The target is the RNA polymerase sigma factor RpoE from Planctomycetia, or possibly one domain of it. Sigma factors direct bacterial RNA polymerase to promoters.

Target sequence: MSQHQNDSREDRTETFLRLLTEHERKLGRYAMMLVPHAPDADEILQEAKLVMWRSFDQFETGTDFAAWSRKVVFHQVLKYRRQPSRKALPFCEETYQLLAGEASSGEEYFDRRRMALKSCLTKLTSEHQRILSLRYEEELSIERIAEEVERTAGAVYRLLSRIRRSLHECITGTLKMEAEL

The site spans several helices and a loop, mixing hydrophobic patches with many arginines. A three-helix minibinder of 75 residues lies across it.

Starting binder: MSEKIKKLVKQLKKEAEKFKKELPKDKEEALKEADARAFSTFLILVYFVKDPKELKILAKELFEIYDEIEKEIEK

The predicted pose of the binder on its target:
Amino acid sequence: MSQHQNDSREDRTETFLRLLTEHERKLGRYAMMLVPHAPDADEILQEAKLVMWRSFDQFETGTDFAAWSRKVVFHQVLKYRRQPSRKALPFCEETYQLLAGEASSGEEYFDRRRMALKSCLTKLTSEHQRILSLRYEEELSIERIAEEVERTAGAVYRLLSRIRRSLHECITGTLKMEAEL
Amino acid sequence: MSEKIKKLVKQLKKEAEKFKKELPKDKEEALKEADARAFSTFLILVYFVKDPKELKILAKELFEIYDEIEKEIEK
């Protein structure tokens, strides 16, 4: 093997590591947006890093690494969601790429969406925040949540539906006002 | 309603029908699965639908779809 080939491979390794270091934190936030469960998002990011490394020869140096790396992370989220104990995403990859192309022009876009979600979550009552935590962080059954909050299972189901609608109205309202500024 | 939004609503309905066929028979597990899918899908819409007016339409359709599924499970 020529010395020039060995130097070129080492240069690509250093280039990849530099780019990854520059973008890793943002990629971690991107994974968390798609999978709001830190251990799962961390696992997805680690798998995405391996895929990025294996595919880096296909990346055209000097082009948009952030967009390329987000595609790799997105594909890993889809793979993760298709596992037997998990649900398929509601759209095909082509449709998601179309939406992401319109919406993912920069980190500021995703930060605004994350902040709107967090802001709206804090506006929920303490009981509503607790019910969401029990359901989505602690992953309790509806029956166990009903016991914890002293309601029937049917009432908890209906309350979760109301909470989700409240979040929808809050988030869309917040984002609409920001777009009008 | 834009052609893009009509396509997305059609996809939401298609995926929900597939999801219904795969629901566990245990009522509690089925409700847990439906809640998880409704919330996951909602978060994806929040992050991937740029236009807030379109997001409002899609989220409304999403919640209507999953409310109906959960009513069927409850019966």

All structures and effects on binding here come from prediction, so they are presumably reasonable guesses but are not measurements. Each mutant is built on and compared with the reference, the best design so far.

## Position 33

What verdict would you give Glu33Phe, in the binder's second helix? Neutral; predicted binding is flat. The glutamate forms a salt bridge with target Lys87, while phenylalanine finds no lasting partner. That bridge appears dispensable.

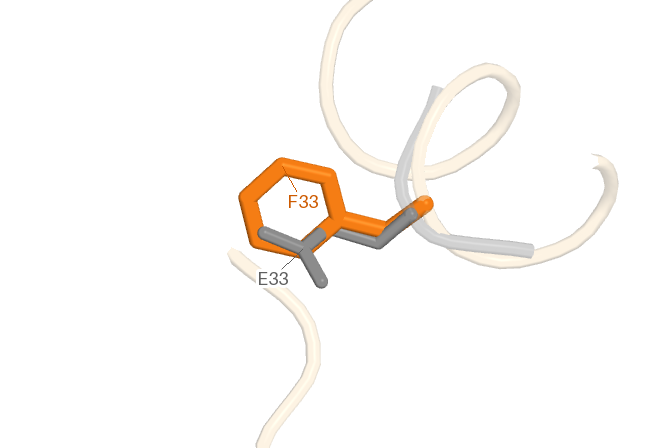
Glu33Phe, with the old binder laid onto the new pose and no target residue near enough to draw; close-ups show old side chains gray, new ones orange and target residues blue. Each close-up shows one of several predicted models, with close polar atoms joined by dashes; the description keeps to bonds found in a majority of the models.

## Position 48

Is Phe48Tyr, at the end of the second helix, a help, a hindrance or neither? A hindrance, the prediction says. Phenylalanine nestles among target Tyr30, Leu34, Tyr96 and Leu99. The mutant cannot be placed reliably, so we can only infer that a hydroxyl is unwelcome in these oily surroundings.

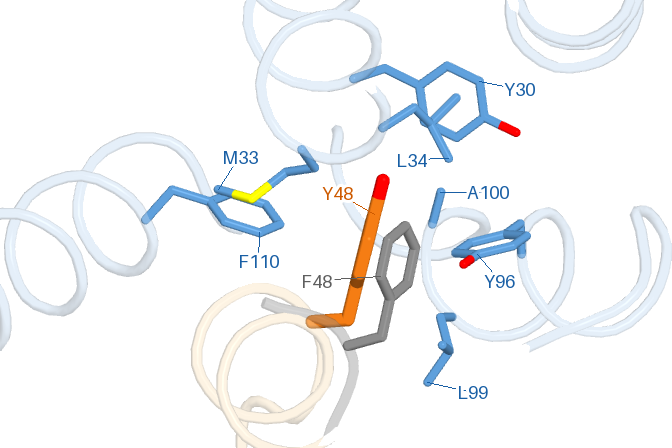
Phe48Tyr with target Tyr30, Met33, Leu34, Tyr96 and Leu99.

## Positions 19 and 46

What is the expected affinity change for Phe19Ala with Val46Glu? A large decrease. Binder Phe19, in the first helix, has no steady hold on the target, while Val46, in the second, rests against target Arg113 and Ile171. The mutant's pose is uncertain. Burying a charge could be costly, as could weakening the binder's own fold, and we cannot separate the two.

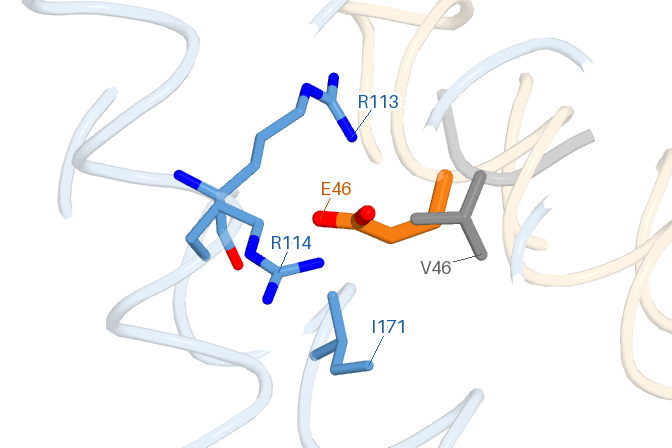
Val46Glu with target Arg113, Arg114 and Ile171.

## Position 71

How would you judge Lys71Arg, in the third helix? Neutral; computed binding holds level. Neither side chain keeps a contact with the target, and the positive charge is unchanged.

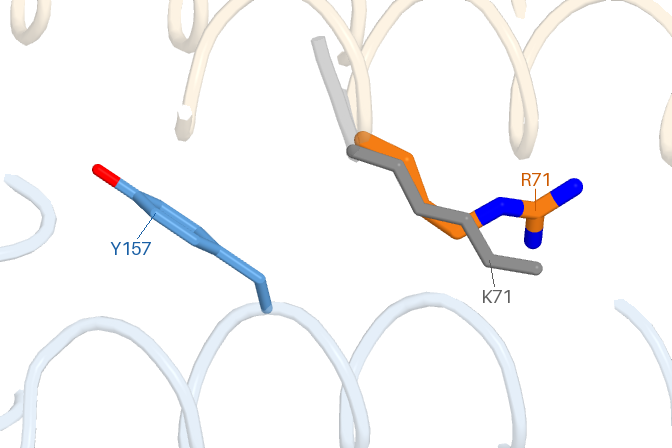
Lys71Arg with target Tyr157.

## Position 33 again

Does Glu33Gln help or hinder? Neither, really, in the model. Glutamine keeps glutamate's shape but gives up the charge and the bridge to target Lys87. Two quite different replacements now suggest that this bridge matters little.

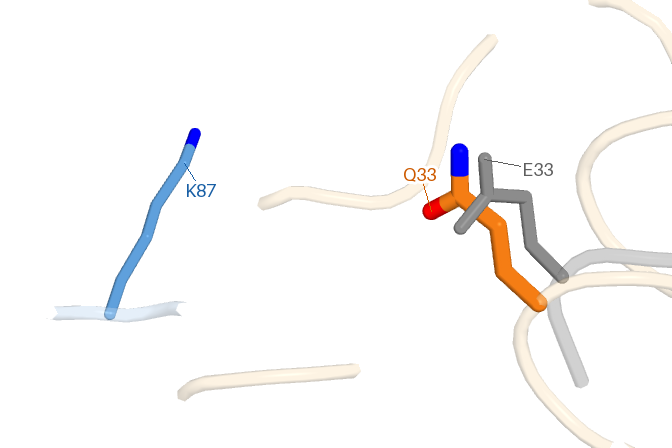
Glu33Gln with target Lys87.

## Position 31

What affinity change should we expect from Leu31Phe, in the second helix? A large increase. Leucine only grazes target Arg135, Ile142 and Tyr157, whereas phenylalanine settles against Ala153, Gly154 and Tyr157. Alanine and glycine leave a helix surface open, and a flat ring plausibly covers it well. Contacts also shift along the binder's first helix, so the gain may not be wholly local. This mutant becomes the reference.

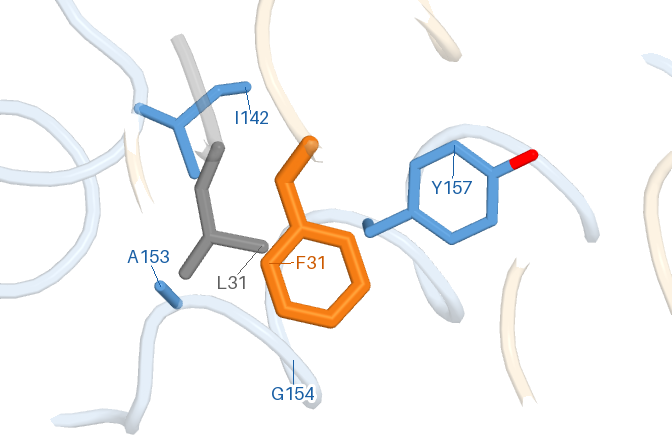
Leu31Phe with target Ile142, Ala153, Gly154 and Tyr157.

## Position 38

What is your verdict on Ala38Leu, midway along the second helix? Strongly unfavourable; predicted binding falls a long way. Both side chains touch target Arg164, so leucine gains no new partner. Farther off, binder Gln11 loses target Thr95, and binder Lys18 comes near the like charge of target Arg81. Perhaps branched, nonpolar bulk beside Arg164 nudges the whole binder out of position.

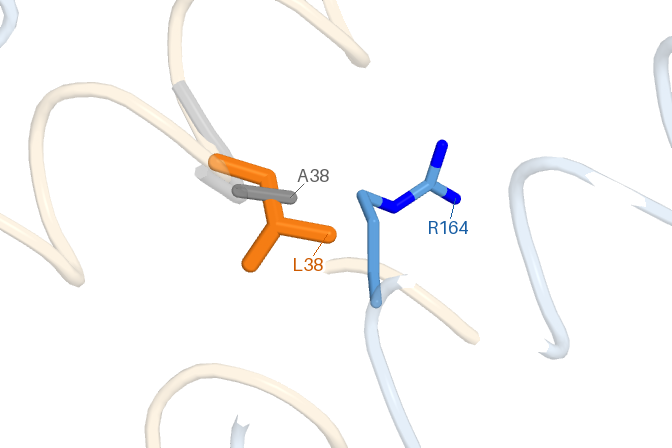
Ala38Leu with target Arg164.

## Positions 35 and 46

Would you call Asp35Gly with Val46Tyr, both in the second helix, a help or a hindrance? A hindrance to modelled binding. Tyrosine keeps valine's partners and reaches on to target Leu117 and Leu175. Glycine, however, surrenders aspartate's salt bridges to target Arg135 and Arg164 and its hydrogen bond to Tyr136, and binder Phe31 slips off target Ala153 and Gly154. Losing the acid is a likely cause, though neither replacement is tested alone.

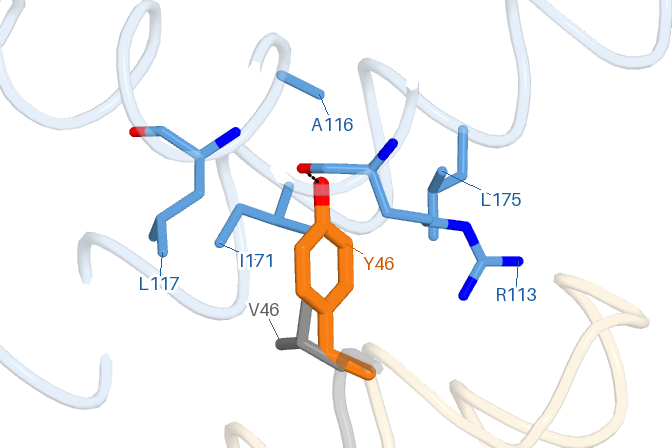
Val46Tyr with target Arg113, Leu117, Ile171 and Leu175.

## Positions 11 and 48

Which way is affinity expected to move for Gln11Glu with Phe48Met? Down. In the first helix, Gln11 hydrogen-bonds to target Thr95 and touches Glu94 and Leu98; glutamate keeps only Leu98, perhaps repelled by Glu94. Binder Phe48 now lies against target Met33, Leu99, Glu102 and Ala103, and methionine retains all but Glu102. Either replacement could be responsible.

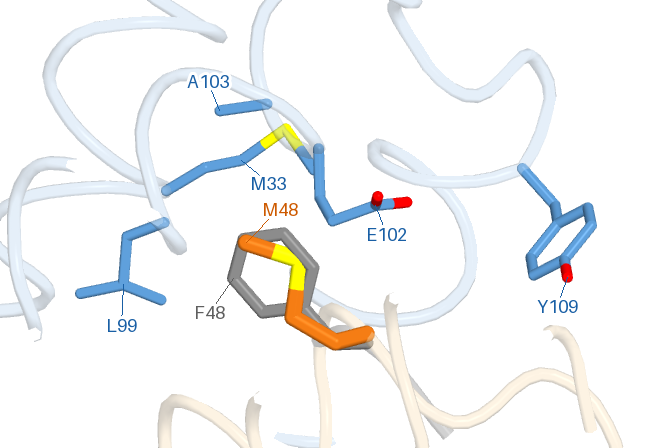
Phe48Met with target Met33, Leu99, Glu102 and Ala103.

## Position 48 again

What verdict would you give Phe48Leu? Neutral; predicted binding stays put. Leucine keeps only target Glu102 of the ring's partners, while binder Glu70 gains a bridge to target Arg164, which may compensate. An aromatic ring seems optional here. That casts some suspicion on Gln11Glu in the previous mutant, although leucine is not methionine.

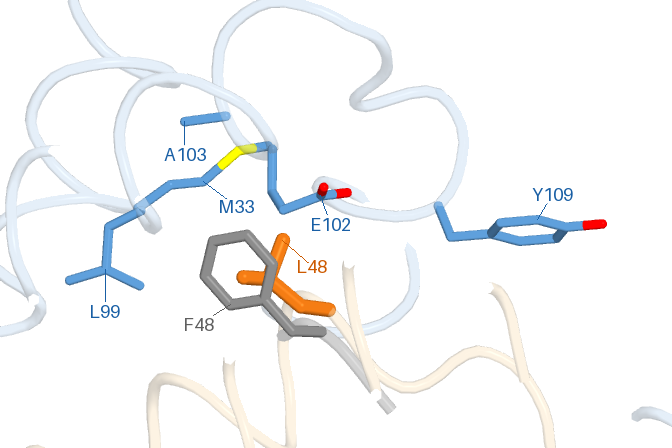
Phe48Leu with target Met33, Leu99, Glu102 and Ala103.

## Position 32

Is Lys32Glu, in the second helix, a help, a hindrance or neither? A help, by prediction. Lysine sits close to target Arg86, positive against positive. Glutamate keeps the backbone hydrogen bond to target Arg135, adds a salt bridge to it, hydrogen-bonds to the backbone of Ile142 and touches Lys87 and Ser141. Turning repulsion into attraction probably explains the gain, and this mutant is the new reference.

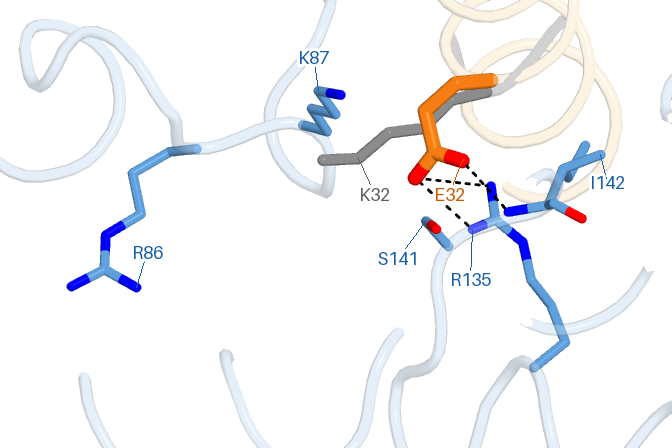
Lys32Glu with target Arg86, Lys87, Arg135, Ser141 and Ile142.

## Positions 39 and 44

What is the expected affinity change for Phe39Gln with Ile44Thr, both in the second helix? An increase. Phenylalanine leans on target Leu132, Tyr136 and Arg164; glutamine stays against Tyr136 and hydrogen-bonds to Arg164, whose neighbourhood may suit an amide better. Threonine merely brushes target Phe91 and Leu99, where isoleucine made firm contact. Binder Phe42 also gains target Arg164. The credit belongs to the pair, and both enter the reference.

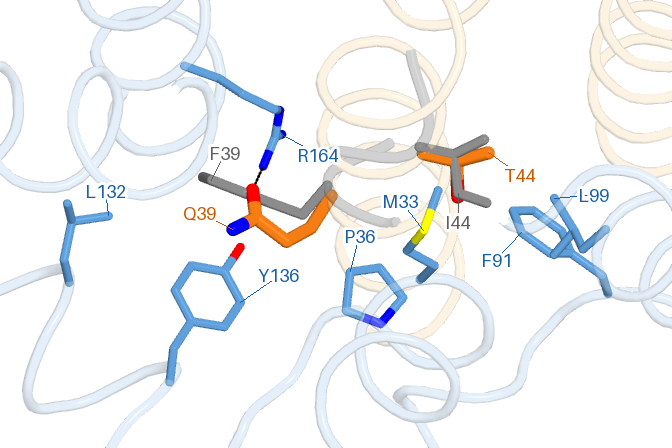
Phe39Gln and Ile44Thr with target Phe91, Leu99, Leu132, Tyr136 and Arg164.

## Position 67

How would you judge Asp67Asn, in the third helix? Neutral; computed binding is flat. The salt bridge to target Arg165 disappears and asparagine makes nothing in its place. Exposed ion pairs compete with water, which may be why this one is worth so little.

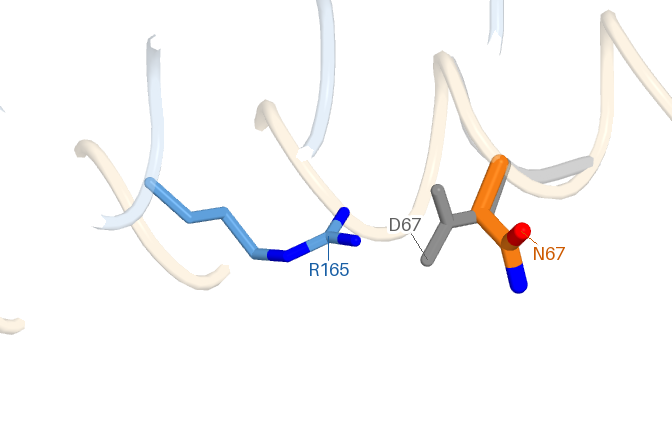
Asp67Asn with target Arg165.

## Position 51

Does Asp51Trp, in the loop before the third helix, help or hinder? Neither, as modelled. Both residues only skim target Arg113, and nearby contacts reshuffle. A large ring seems to offer little without a surface to cover.

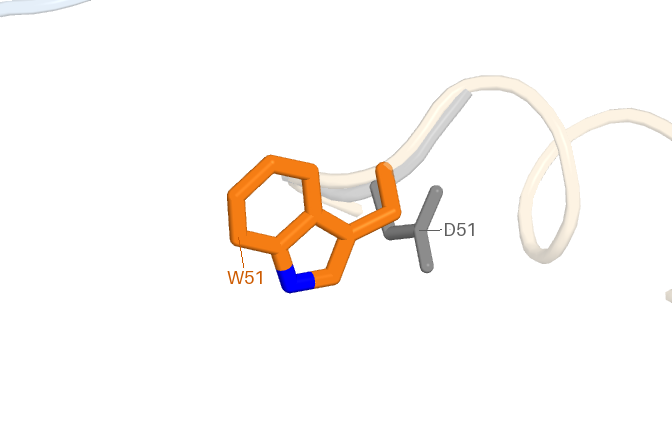
Asp51Trp, with no target residue near enough to draw.

## Positions 36 and 38

What affinity change should we expect from Ala36Gly with Ala38Glu? None to speak of. Glycine loosens the second helix's contact with target Lys87. Glutamate, where alanine now hardly reaches target Arg164, forms a salt bridge to it and hydrogen-bonds to Tyr157 and Ser161. Gains and losses may cancel, since glycine also tends to destabilise helices. Size alone is therefore unlikely to explain the Ala38Leu result; polarity may matter too.

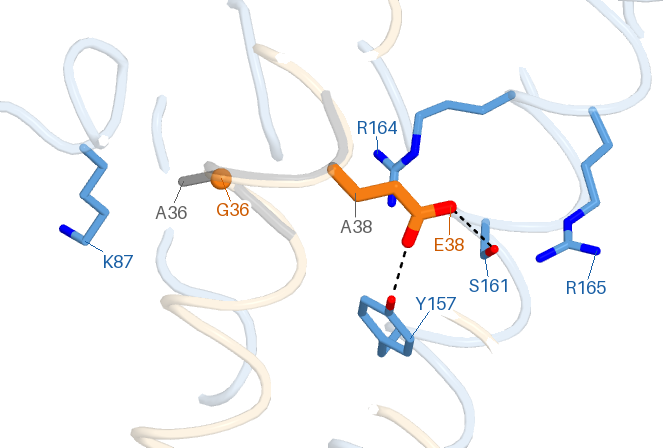
Ala36Gly and Ala38Glu with target Lys87, Tyr157, Ser161 and Arg164.

## Position 37

What is your verdict on Arg37Phe, in the second helix? Strongly unfavourable; predicted binding drops sharply. Arginine lies along target Pro90 and hydrogen-bonds to its backbone. Phenylalanine still touches the proline but cannot donate that bond, and the binder's first helix loses contacts with target Thr95 and Leu98. The arginine may pin the target's loop and so keep neighbouring surfaces aligned.

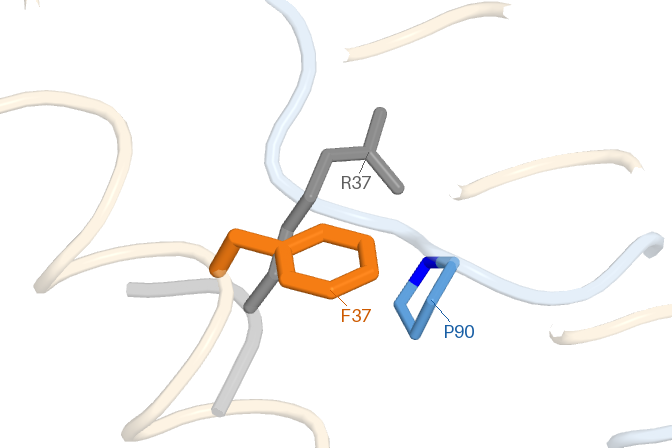
Arg37Phe with target Pro90.

## Position 28

Would you call Glu28Lys, early in the second helix, a help or a hindrance? Neither, the prediction says. Both side chains touch target Glu143, and lysine adds a salt bridge. This charge reversal brings no clear gain, possibly because it sits at the rim of the interface.

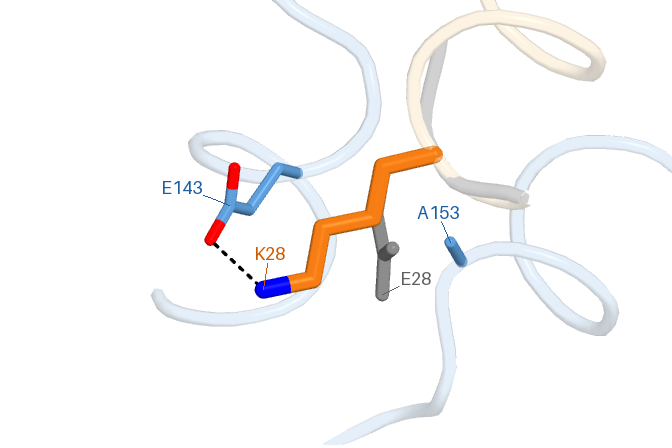
Glu28Lys with target Glu143 and Ala153.

## Position 35

What is the expected affinity change for Asp35Glu? None to speak of. The longer acid preserves the bridges to target Arg135 and Arg164 and the hydrogen bond to Tyr136, and also reaches Leu160. The carboxylate appears to matter more than the length of its tether.

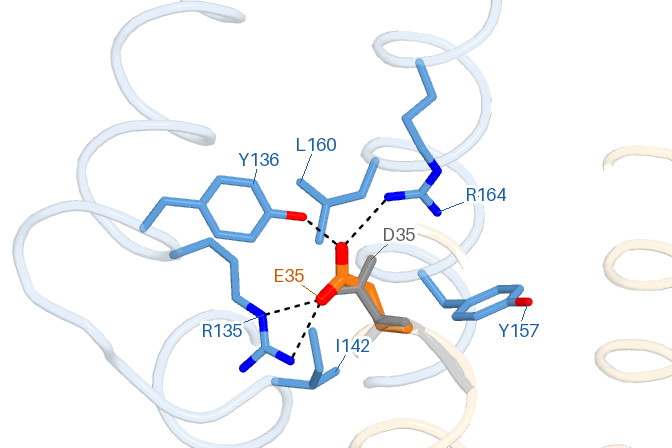
Asp35Glu with target Arg135, Tyr136, Leu160 and Arg164.

## What the target wants

The best design overall carries Leu31Phe, Lys32Glu, Phe39Gln and Ile44Thr. It is predicted to bind far better than the start, with a confidently modelled interface.

Final binder: MSEKIKKLVKQLKKEAEKFKKELPKDKEEAFEEADARAQSTFLTLVYFVKDPKELKILAKELFEIYDEIEKEIEK

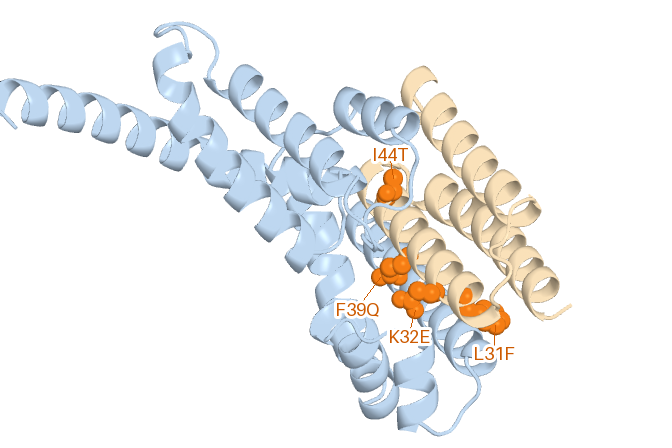
The final complex, with the target pale blue, the binder pale orange and side chains that differ from the start as orange spheres.

The binder's second helix carries much of the interface. The predictions favour an aromatic ring at binder position 31, over target Ala153, Gly154 and Tyr157, and an acid at 32, facing target Arg135. They support keeping either acid at 35, between target Arg135 and Arg164, and arginine at 37, bonded to the backbone of target Pro90. Glutamine at 39 and threonine at 44 are favoured as a pair.

Toward the helix's far end, binder position 48 accepts phenylalanine or leucine. Valine at 46 and glutamine at 11 are prudent to keep, though each is changed only in company. Binder Phe42, Tyr47 and Phe63 also lie against the target, but go untested.

The predictions argue against lysine at binder position 32, leucine at 38, phenylalanine at 37 and tyrosine at 48, and less certainly against glycine at 35 and glutamate at 11 or 46. The replacements tried at 28, 33, 51, 67 and 71 change little, so modelled binding seems to depend more on charges well seated among the target's arginines than on salt bridges at the rim.